# Nanobody substitutions against an Hsp90 cochaperone from Rhabditida

Target sequence: MREWTKAKRAYEDALTIDPSNVEAIEGLRNCFRSNDEDPEKARERALEDPEVQAILRDPGMRLLLEQMSQDPGAVREHLQIPDIAAKLLKLREAGIIQMR

Starting nanobody binder, numbered sequentially like the target: QVQLQESGGGLVQAGGSLRLSCAVSGSTVTIDEVGWYRQAPGKQREFVASIGNTGRLRYRDSVKGRFTISRDNAKNTVYLQMNSLKPEDTAVYYCNALYLVNPIRLEFDFYWGQGTQVTVSS

Folding the sequences together gives this model.
């Protein structure tokens, strides 16, 4: 999961510089195929990522995630705090939570 | 499909007031929260205020005391009353609806309106 996330960002950056970059276009297509696999298997792989594990082991983050289950509007307040927002977006990027 | 239609934006002098409206239609589910975000040129979209289906209110600190969010359930409309407006309140204001699809997996659906421009002149 971490390797795919870094690769996706690298390809997106390359397309910002050169929108016709064939390697970046192909790389992003392969990232999307991986994201279409079985959601449970993708979640299991995401949970093996050390960065995801560190976020989920943080007691403050665990409380925030539990709060969001009971009071979904709390996500709006959490996203206003830059450090917390960065962690939530990493969990979203990894597929642990979904904000569509 | 949930649809959100904003209205009430415009040009106003600093210290003035505007009332934004967000009409909610097309929902087959109970929306958990409706609220407002804003985005100024060159800045990230930021939360402003929201009201939950239980009546819970949330405000960004910089607008507390100046902005009031409310709901008219008969009209399925959420209002943002903006008083004591400042030039830094200038932005496109977006209505946003939040539906928690799966509380165990934390699957959120966010719905967005097209936005309404608010311009506060000095």
């Amino acid at each position: 999961m971490r390797e795919w996330t870094k690769a996706k960002r690298a390809y997106e950056d390359a397309l910002t510089i050169d929108p016709s970059n064939v390697e970046a276009i192909e790389g992003l297509r392969n990232c999307f195929r991986s994201n279409d696999e079985d959601p449970e298997k993708a979640r299991e792989r995401a949970l093996e990522d050390p960065e995801v594990q560190a976020i989920l082991r943080d007691p403050g983050m665990r409380l925030l995630l539990e709060q969001m289950s009971q009071d979904p509007g709390a996500v709006r307040e959490h996203l206003q705090i830059p450090d917390i927002a960065a962690k939530l977006l990493k969990l979203r990027e990894a597929g642990i939570i979904q904000m569509r | 499909q949930v649809q959100l239609q904003e209205s009430g934006g415009g040009l106003v002098q600093a210290g003035g007031s505007l009332r934004l409206s967000c009409a909610v239609s097309g929902s087959t589910v109970t929306i958990d929260e409706v609220g407002w975000y804003r985005q100024a040129p060159g800045k990230q979209r930021e939360f402003v205020a929201s009201i939950g289906n239980t009546g819970r209110l949330r405000y960004r600190d910089s607008v507390k005391g100046r902005f009031t969010i409310s709901r008219d359930n008969a009209k399925n409309t959420v209002y943002l009353q903006m008083n004591s407006l400042k030039p830094e309140d200038t932005a496109v204001y977006y209505c946003n609806a939040l539906y928690l699809v799966n509380p165990i997996r934390l699957e959120f659906d966010f719905y967005w309106g097209q936005g309404t421009q608010v311009t506060v002149s000095s």

All structures and binding effects here are computed rather than measured.

## L100G and F110L

Problem: The binder's Leu100 rests on target Ser69 and Pro72, while its Phe110 touches Met99 and pairs backbones with Arg100. Is L100G with F110L predicted to be favourable or unfavourable for binding?

Solution: Strongly unfavourable, so the starting design remains the reference. No reliable pose emerges. Both substitutions remove hydrophobic surface, and either could be responsible.

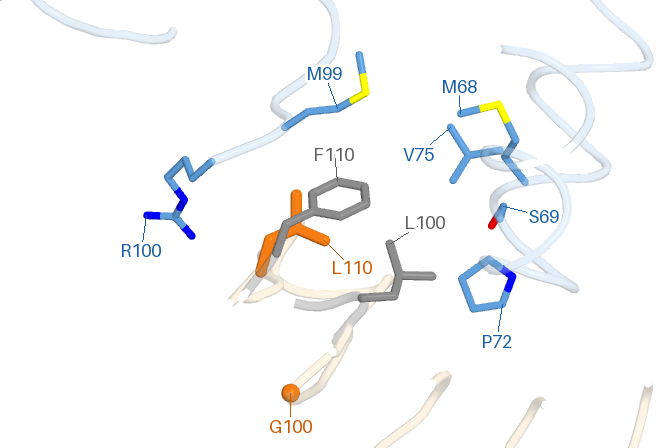
L100G and F110L overlaid on the reference pose near target Ser69, Pro72 and Met99, with old side chains gray, new ones orange and target residues blue. Dashes in these pictures mark polar contacts in a single prediction; the text counts only contacts that most of the models share.

## S50A

Problem: The binder's Ser50, in CDR2, lies against target Arg76. How does S50A affect predicted recognition?

Solution: Recognition suffers. Ala50 still touches Arg76, but binder Arg58 loses its packing with target Glu77, while Phe110 gains target Val75. The hydroxyl may suit these polar surroundings better than a bare methyl.

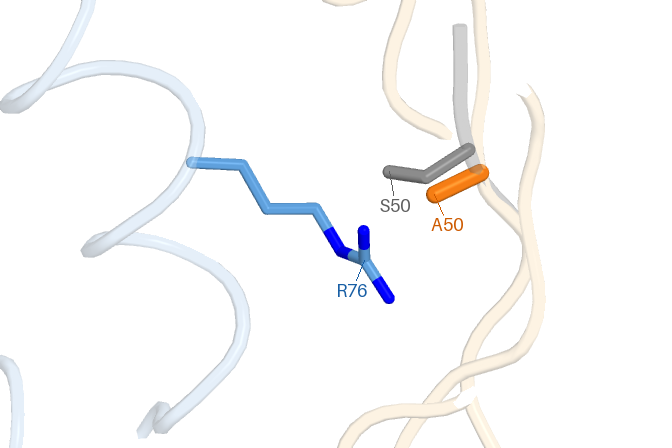
S50A beside target Arg76.

## D32N and L106F

Problem: The binder's Asp32 touches target Pro72. Its Leu106 nestles among target Leu65, Met68, Ser69 and Ile97 and pairs backbones with Gln98. True or false: the D32N/L106F mutant is predicted to outperform the reference.

Solution: False, it falls far behind and cannot be placed confidently. The ring may crowd the pocket, or the lost charge may matter.

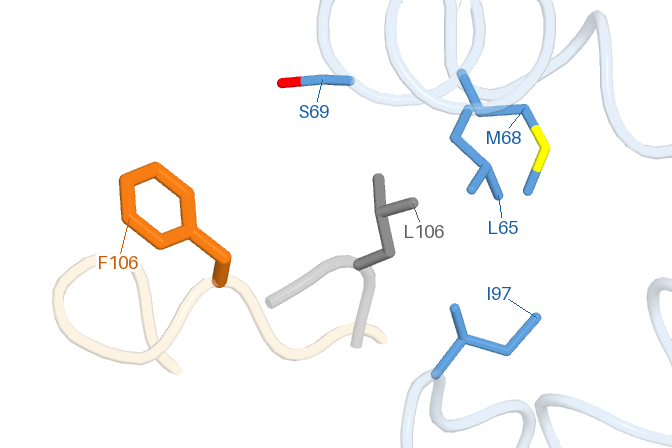
L106F overlaid on the reference pose among target Leu65, Met68, Ser69 and Ile97.

## N96I

Problem: The binder's Asn96, in CDR3, hydrogen-bonds to target Arg76. Is predicted binding preserved with N96I?

Solution: No, it drops sharply, leaving no dependable pose. Isoleucine's side chain cannot hydrogen-bond, which probably deprives the arginine of a polar partner.

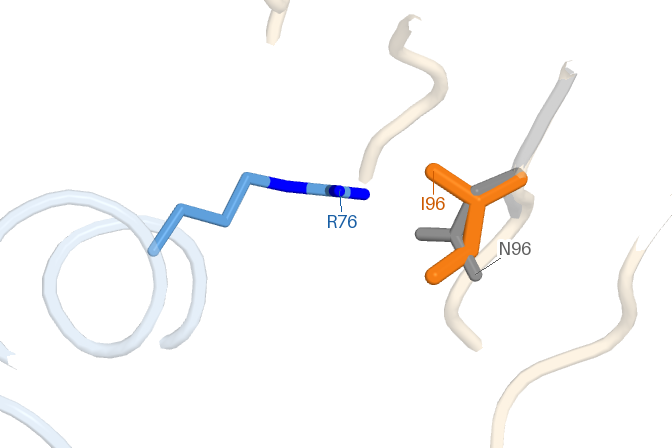
N96I overlaid on the reference pose beside target Arg76.

## L98F and D109N

Problem: The binder's Leu98 contacts target Pro72 and Arg76, and its Asp109 forms a salt bridge with target Arg100. State whether L98F with D109N is predicted to be favourable or unfavourable.

Solution: Very unfavourable, with the binder's placement uncertain. Added bulk and a neutralised charge are both plausible causes.

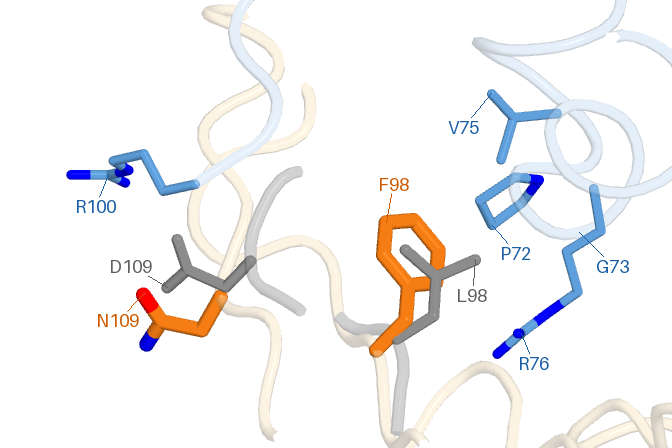
L98F and D109N overlaid on the reference pose near target Pro72, Arg76 and Arg100.

## S50Q and P103S

Problem: The binder's Ser50 touches target Arg76, and its Pro103 backbone hydrogen-bonds to target Ser69. What do S50Q and P103S do to predicted recognition?

Solution: Recognition suffers badly, and no convincing complex forms. Glutamine may be too long, or losing proline may loosen CDR3.

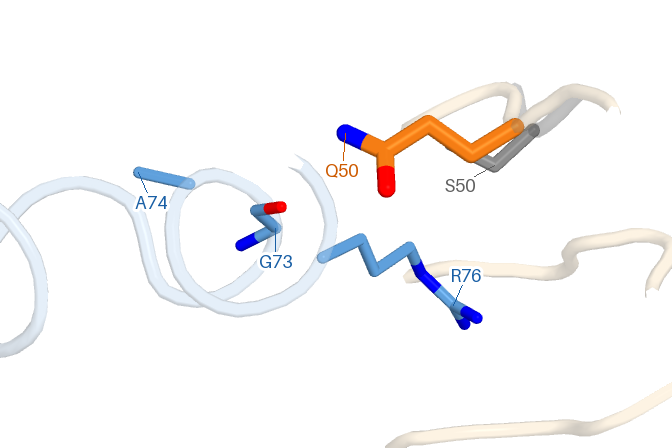
S50Q overlaid on the reference pose near target Gly73, Ala74 and Arg76.

## D32S

Problem: The binder's Asp32, in CDR1, sits against target Pro72. True or false: D32S is predicted to beat the reference.

Solution: False, it does far worse and lacks a reliable pose. The modest contact with Pro72 does not explain so large a loss.

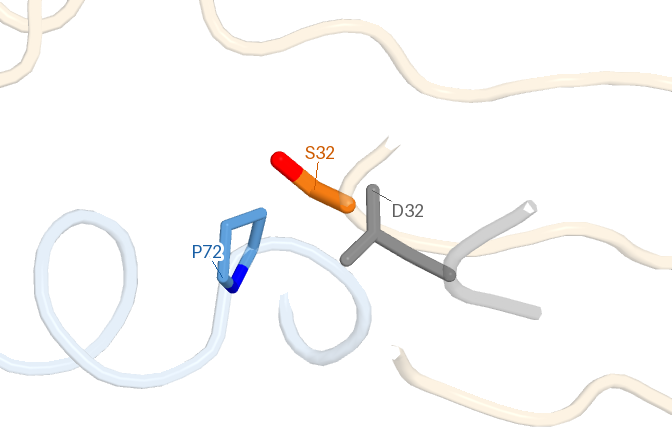
D32S beside target Pro72.

## D109E

Problem: The binder's Asp109, in CDR3, pairs its charge with target Arg100. Is predicted binding preserved with D109E?

Solution: Preserved and greatly improved, making this mutant the reference. Glutamate keeps the charge and adds reach, yet here it only grazes Arg100, so the contacts do not explain the gain.

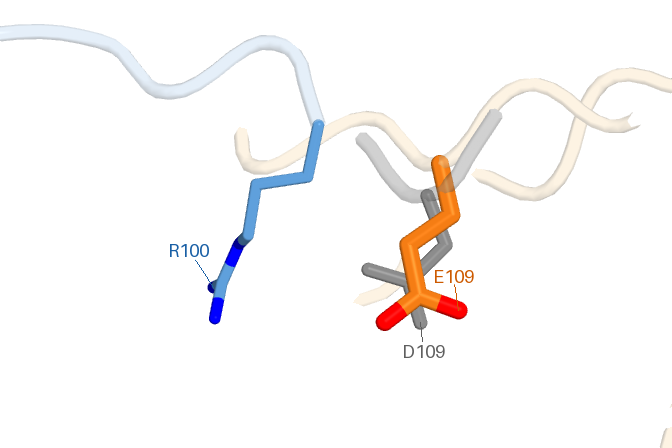
D109E beside target Arg100.

## E33D and Y99R

Problem: The binder's Glu33 touches target Gly73 and salt-bridges Arg76, but lies near the like-charged Asp71. Binder Tyr99 has no lasting target contact. Is E33D with Y99R predicted to be favourable or unfavourable?

Solution: Strongly favourable, and both substitutions join D109E in the reference. Asp33 keeps the salt bridge and no longer approaches Asp71, probably easing repulsion. Binder Asp33 and Asn96 gain backbone hydrogen bonds to target Arg76, and Glu109 now salt-bridges target Arg100. Arg99 makes no steady contact, so its contribution is unclear.

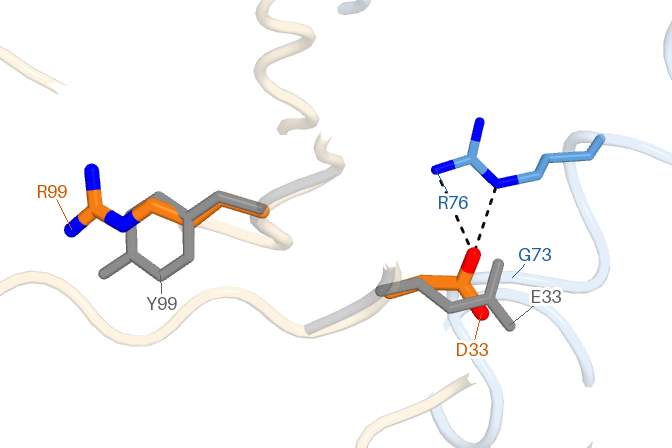
E33D and Y99R with target Gly73 and Arg76.

## S50T

Problem: The binder's Ser50 now only brushes target Arg76. How does S50T change predicted recognition?

Solution: Recognition suffers greatly. Thr50 also hardly meets Arg76. Despite new CDR2 contacts, binder Phe47 loses target Arg76 and Gln80, and binder Arg58 loses its salt bridge to Asp71. With alanine also worse, the site seems sensitive to both size and polarity.

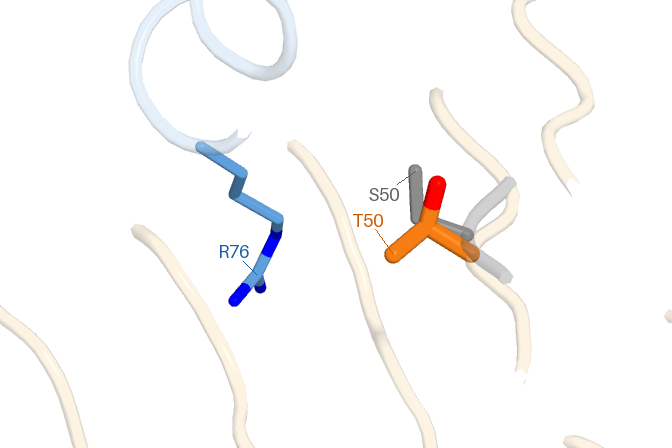
S50T beside target Arg76.

## L98T and F108K

Problem: The binder's Leu98 contacts target Pro72 and Arg76. Its Phe108 covers target Met68, Pro72 and Val75 and pairs backbones with Gln98 and Arg100. True or false: L98T/F108K is predicted to outperform the reference.

Solution: False, it trails by a wide margin, without a credible pose. Both substitutions put polar groups against a largely nonpolar surface, a likely mismatch.

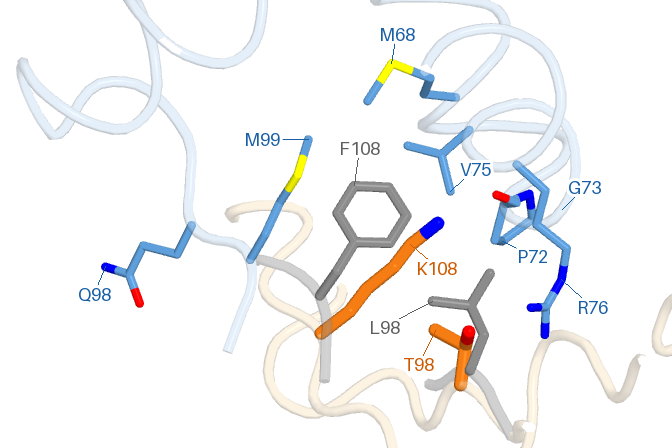
L98T and F108K overlaid on the reference pose near target Met68, Pro72, Val75 and Arg76.

## F108K

Problem: The binder's Phe108 ring lies over target Met68, Pro72 and Val75. Is predicted binding preserved with F108K alone?

Solution: No, it is greatly reduced, and placement is again uncertain. This substitution suffices for the loss, probably because it trades hydrophobic packing for a charge that is costly to bury.

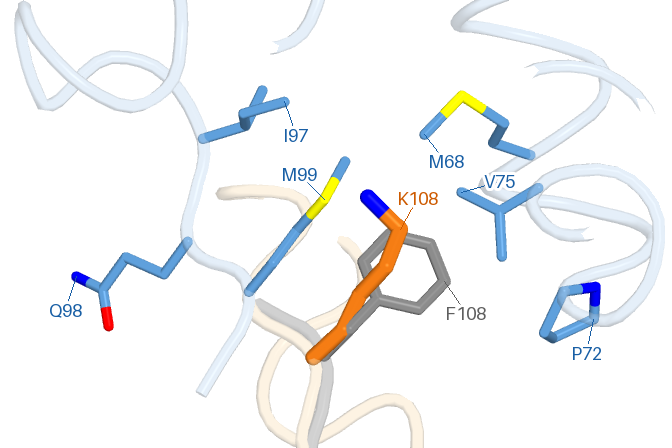
F108K overlaid on the reference pose near target Met68, Pro72 and Val75.

## D33E

Problem: The binder's Asp33 touches target Gly73 and holds Arg76 by a salt bridge and a backbone hydrogen bond. State whether D33E is predicted to be favourable or unfavourable.

Solution: Strongly unfavourable. Glu33 keeps the salt bridge but again approaches target Asp71, and the backbone hydrogen bonds from binder positions 33 and 96 to Arg76 disappear. Because Arg99 stays, this isolates the value of the shorter acid, which seems to reach Arg76 while avoiding Asp71.

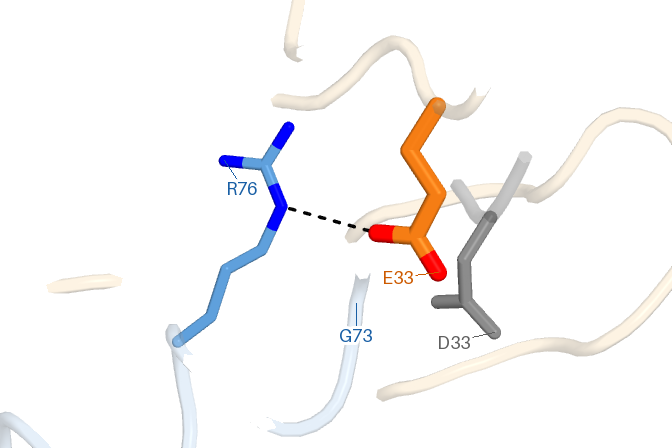
D33E beside target Gly73 and Arg76.

## R58V and F108W

Problem: The binder's Arg58 salt-bridges target Asp71 and Glu77, and its Phe108 covers target Met68, Pro72 and Val75. How do R58V and F108W affect predicted recognition?

Solution: Recognition suffers heavily. Trp108 adds contacts with target Ile97 and Met99 and hydrogen-bonds to the Pro72 backbone, but Val58 merely touches Glu77. Although binder Arg56 picks up a bridge to Glu77, the lost Arg58 charge is a plausible cause. Tryptophan's separate effect is unknown.

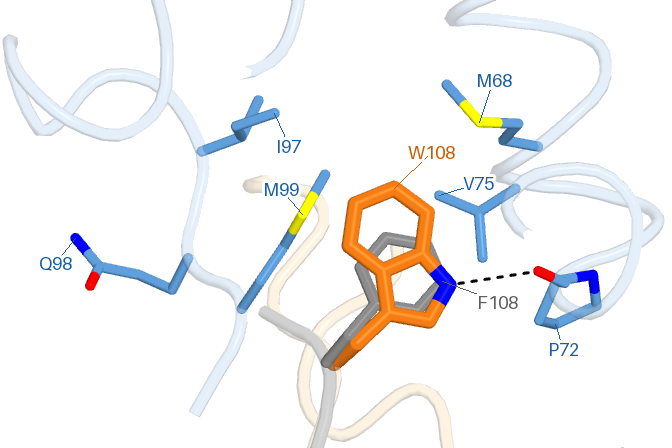
F108W among target Met68, Pro72, Val75, Ile97 and Met99.

## R58F and F108L

Problem: The binder's Arg58 engages target Asp71 and Glu77, while its Phe108 meets the hydrophobic patch around target Val75. True or false: R58F/F108L is predicted to surpass the reference.

Solution: False, it does much worse and yields no trustworthy pose. Phenylalanine cannot form salt bridges, and leucine may underfill the patch, so either could contribute.

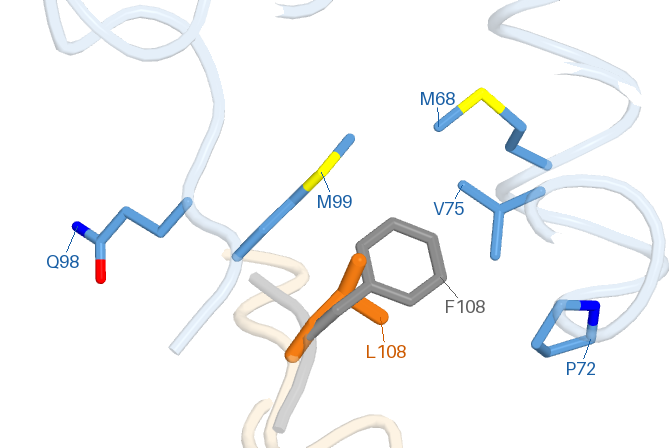
F108L overlaid on the reference pose near target Met68, Pro72 and Val75.

## L100F and R105K

Problem: The binder's Leu100 rests on target Ser69 and Pro72. Its Arg105 salt-bridges target Glu40 and touches the like-charged Arg43. Is predicted binding preserved with L100F and R105K?

Solution: No, it falls steeply. Phe100 keeps the same partners, but Lys105 leaves Glu40 and only skims target Ile96 and Ile97. Binder Pro103 also loses its hydrogen bond to Ser69, and Asp32 and Leu98 lose some packing. Either substitution may have shifted CDR3.

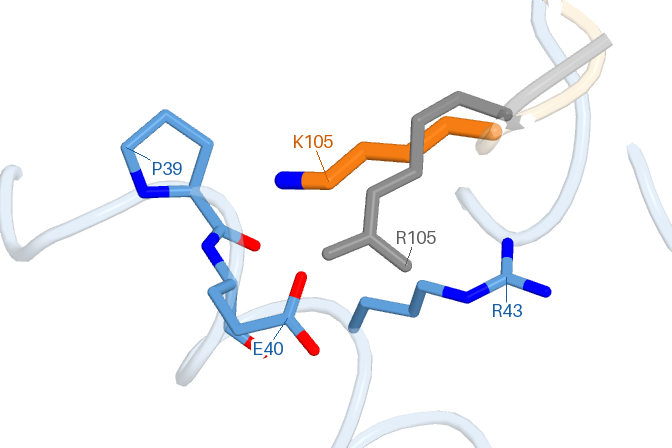
R105K near target Pro39, Glu40 and Arg43.

## D32K

Problem: The binder's Asp32 contacts target Pro72. State whether the charge reversal D32K is predicted to be favourable or unfavourable.

Solution: Unfavourable. Lys32 finds no steady partner, and neighbouring Asp33 trades its packing against target Gly73 for a hydrogen bond. Aspartate may help position CDR1, but charge alone cannot explain why serine loses its pose while lysine keeps one.

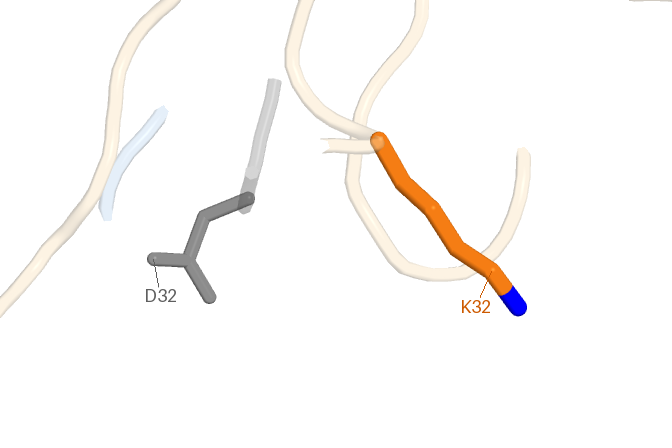
D32K with the old binder overlaid on the new pose, and no target residue close enough to draw.

## G35E

Problem: The binder's Gly35, in CDR1, scarcely touches target Arg76. What does G35E do to predicted recognition?

Solution: Recognition suffers greatly. Glu35 salt-bridges Arg76, but binder Tyr37 loses its hydrogen bond to that arginine, and Phe47 loses both Arg76 and target Gln80. The new side chain probably intrudes on space the existing arrangement needs.

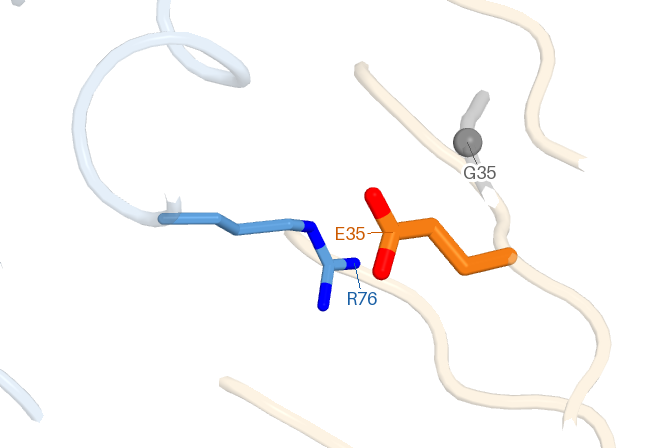
G35E beside target Arg76.

## What the predictions favour

The best design carries E33D, Y99R and D109E. Its modelled interface is confident, and it is predicted to bind far better than the start.

Final sequence: QVQLQESGGGLVQAGGSLRLSCAVSGSTVTIDDVGWYRQAPGKQREFVASIGNTGRLRYRDSVKGRFTISRDNAKNTVYLQMNSLKPEDTAVYYCNALRLVNPIRLEFEFYWGQGTQVTVSS

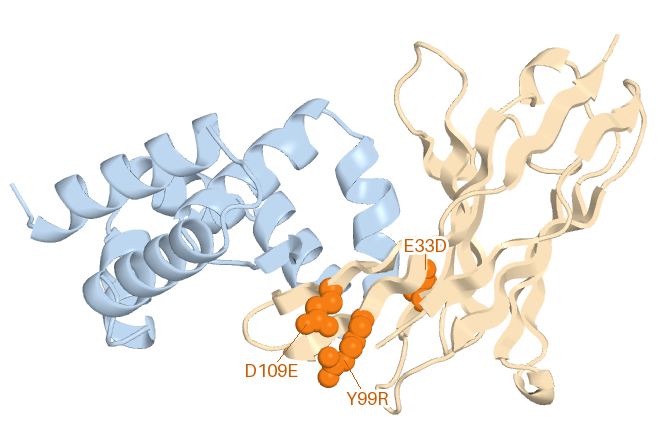
The final complex, with the target pale blue, the binder pale orange and side chains that differ from the start as orange spheres.

Around target Arg76, the predictions favour a short acid at binder position 33, hydrogen bonds from Tyr37 and Asn96, and packing from Phe47. They also favour keeping Asp32, Gly35 and Ser50.

Along the target's helical face, they favour hydrophobic CDR3 side chains, above all Phe108 against Met68, Pro72 and Val75. Binder Leu98, Leu100, Leu106 and Phe110 extend this packing, though none is tested alone. The backbones of binder residues 106, 108 and 110 pair with the target strand from Gln98 to Arg100.

The preferred design also matches charges: binder Arg56 and Arg58 face target Asp71, Arg58 reaches Glu77, and Arg105 meets Glu40. Opposite target Arg100, glutamate is favoured over aspartate at binder position 109.

The predictions argue against putting charge on the hydrophobic patch, extending an acid toward target Asp71, or crowding target Arg76, even to gain a salt bridge.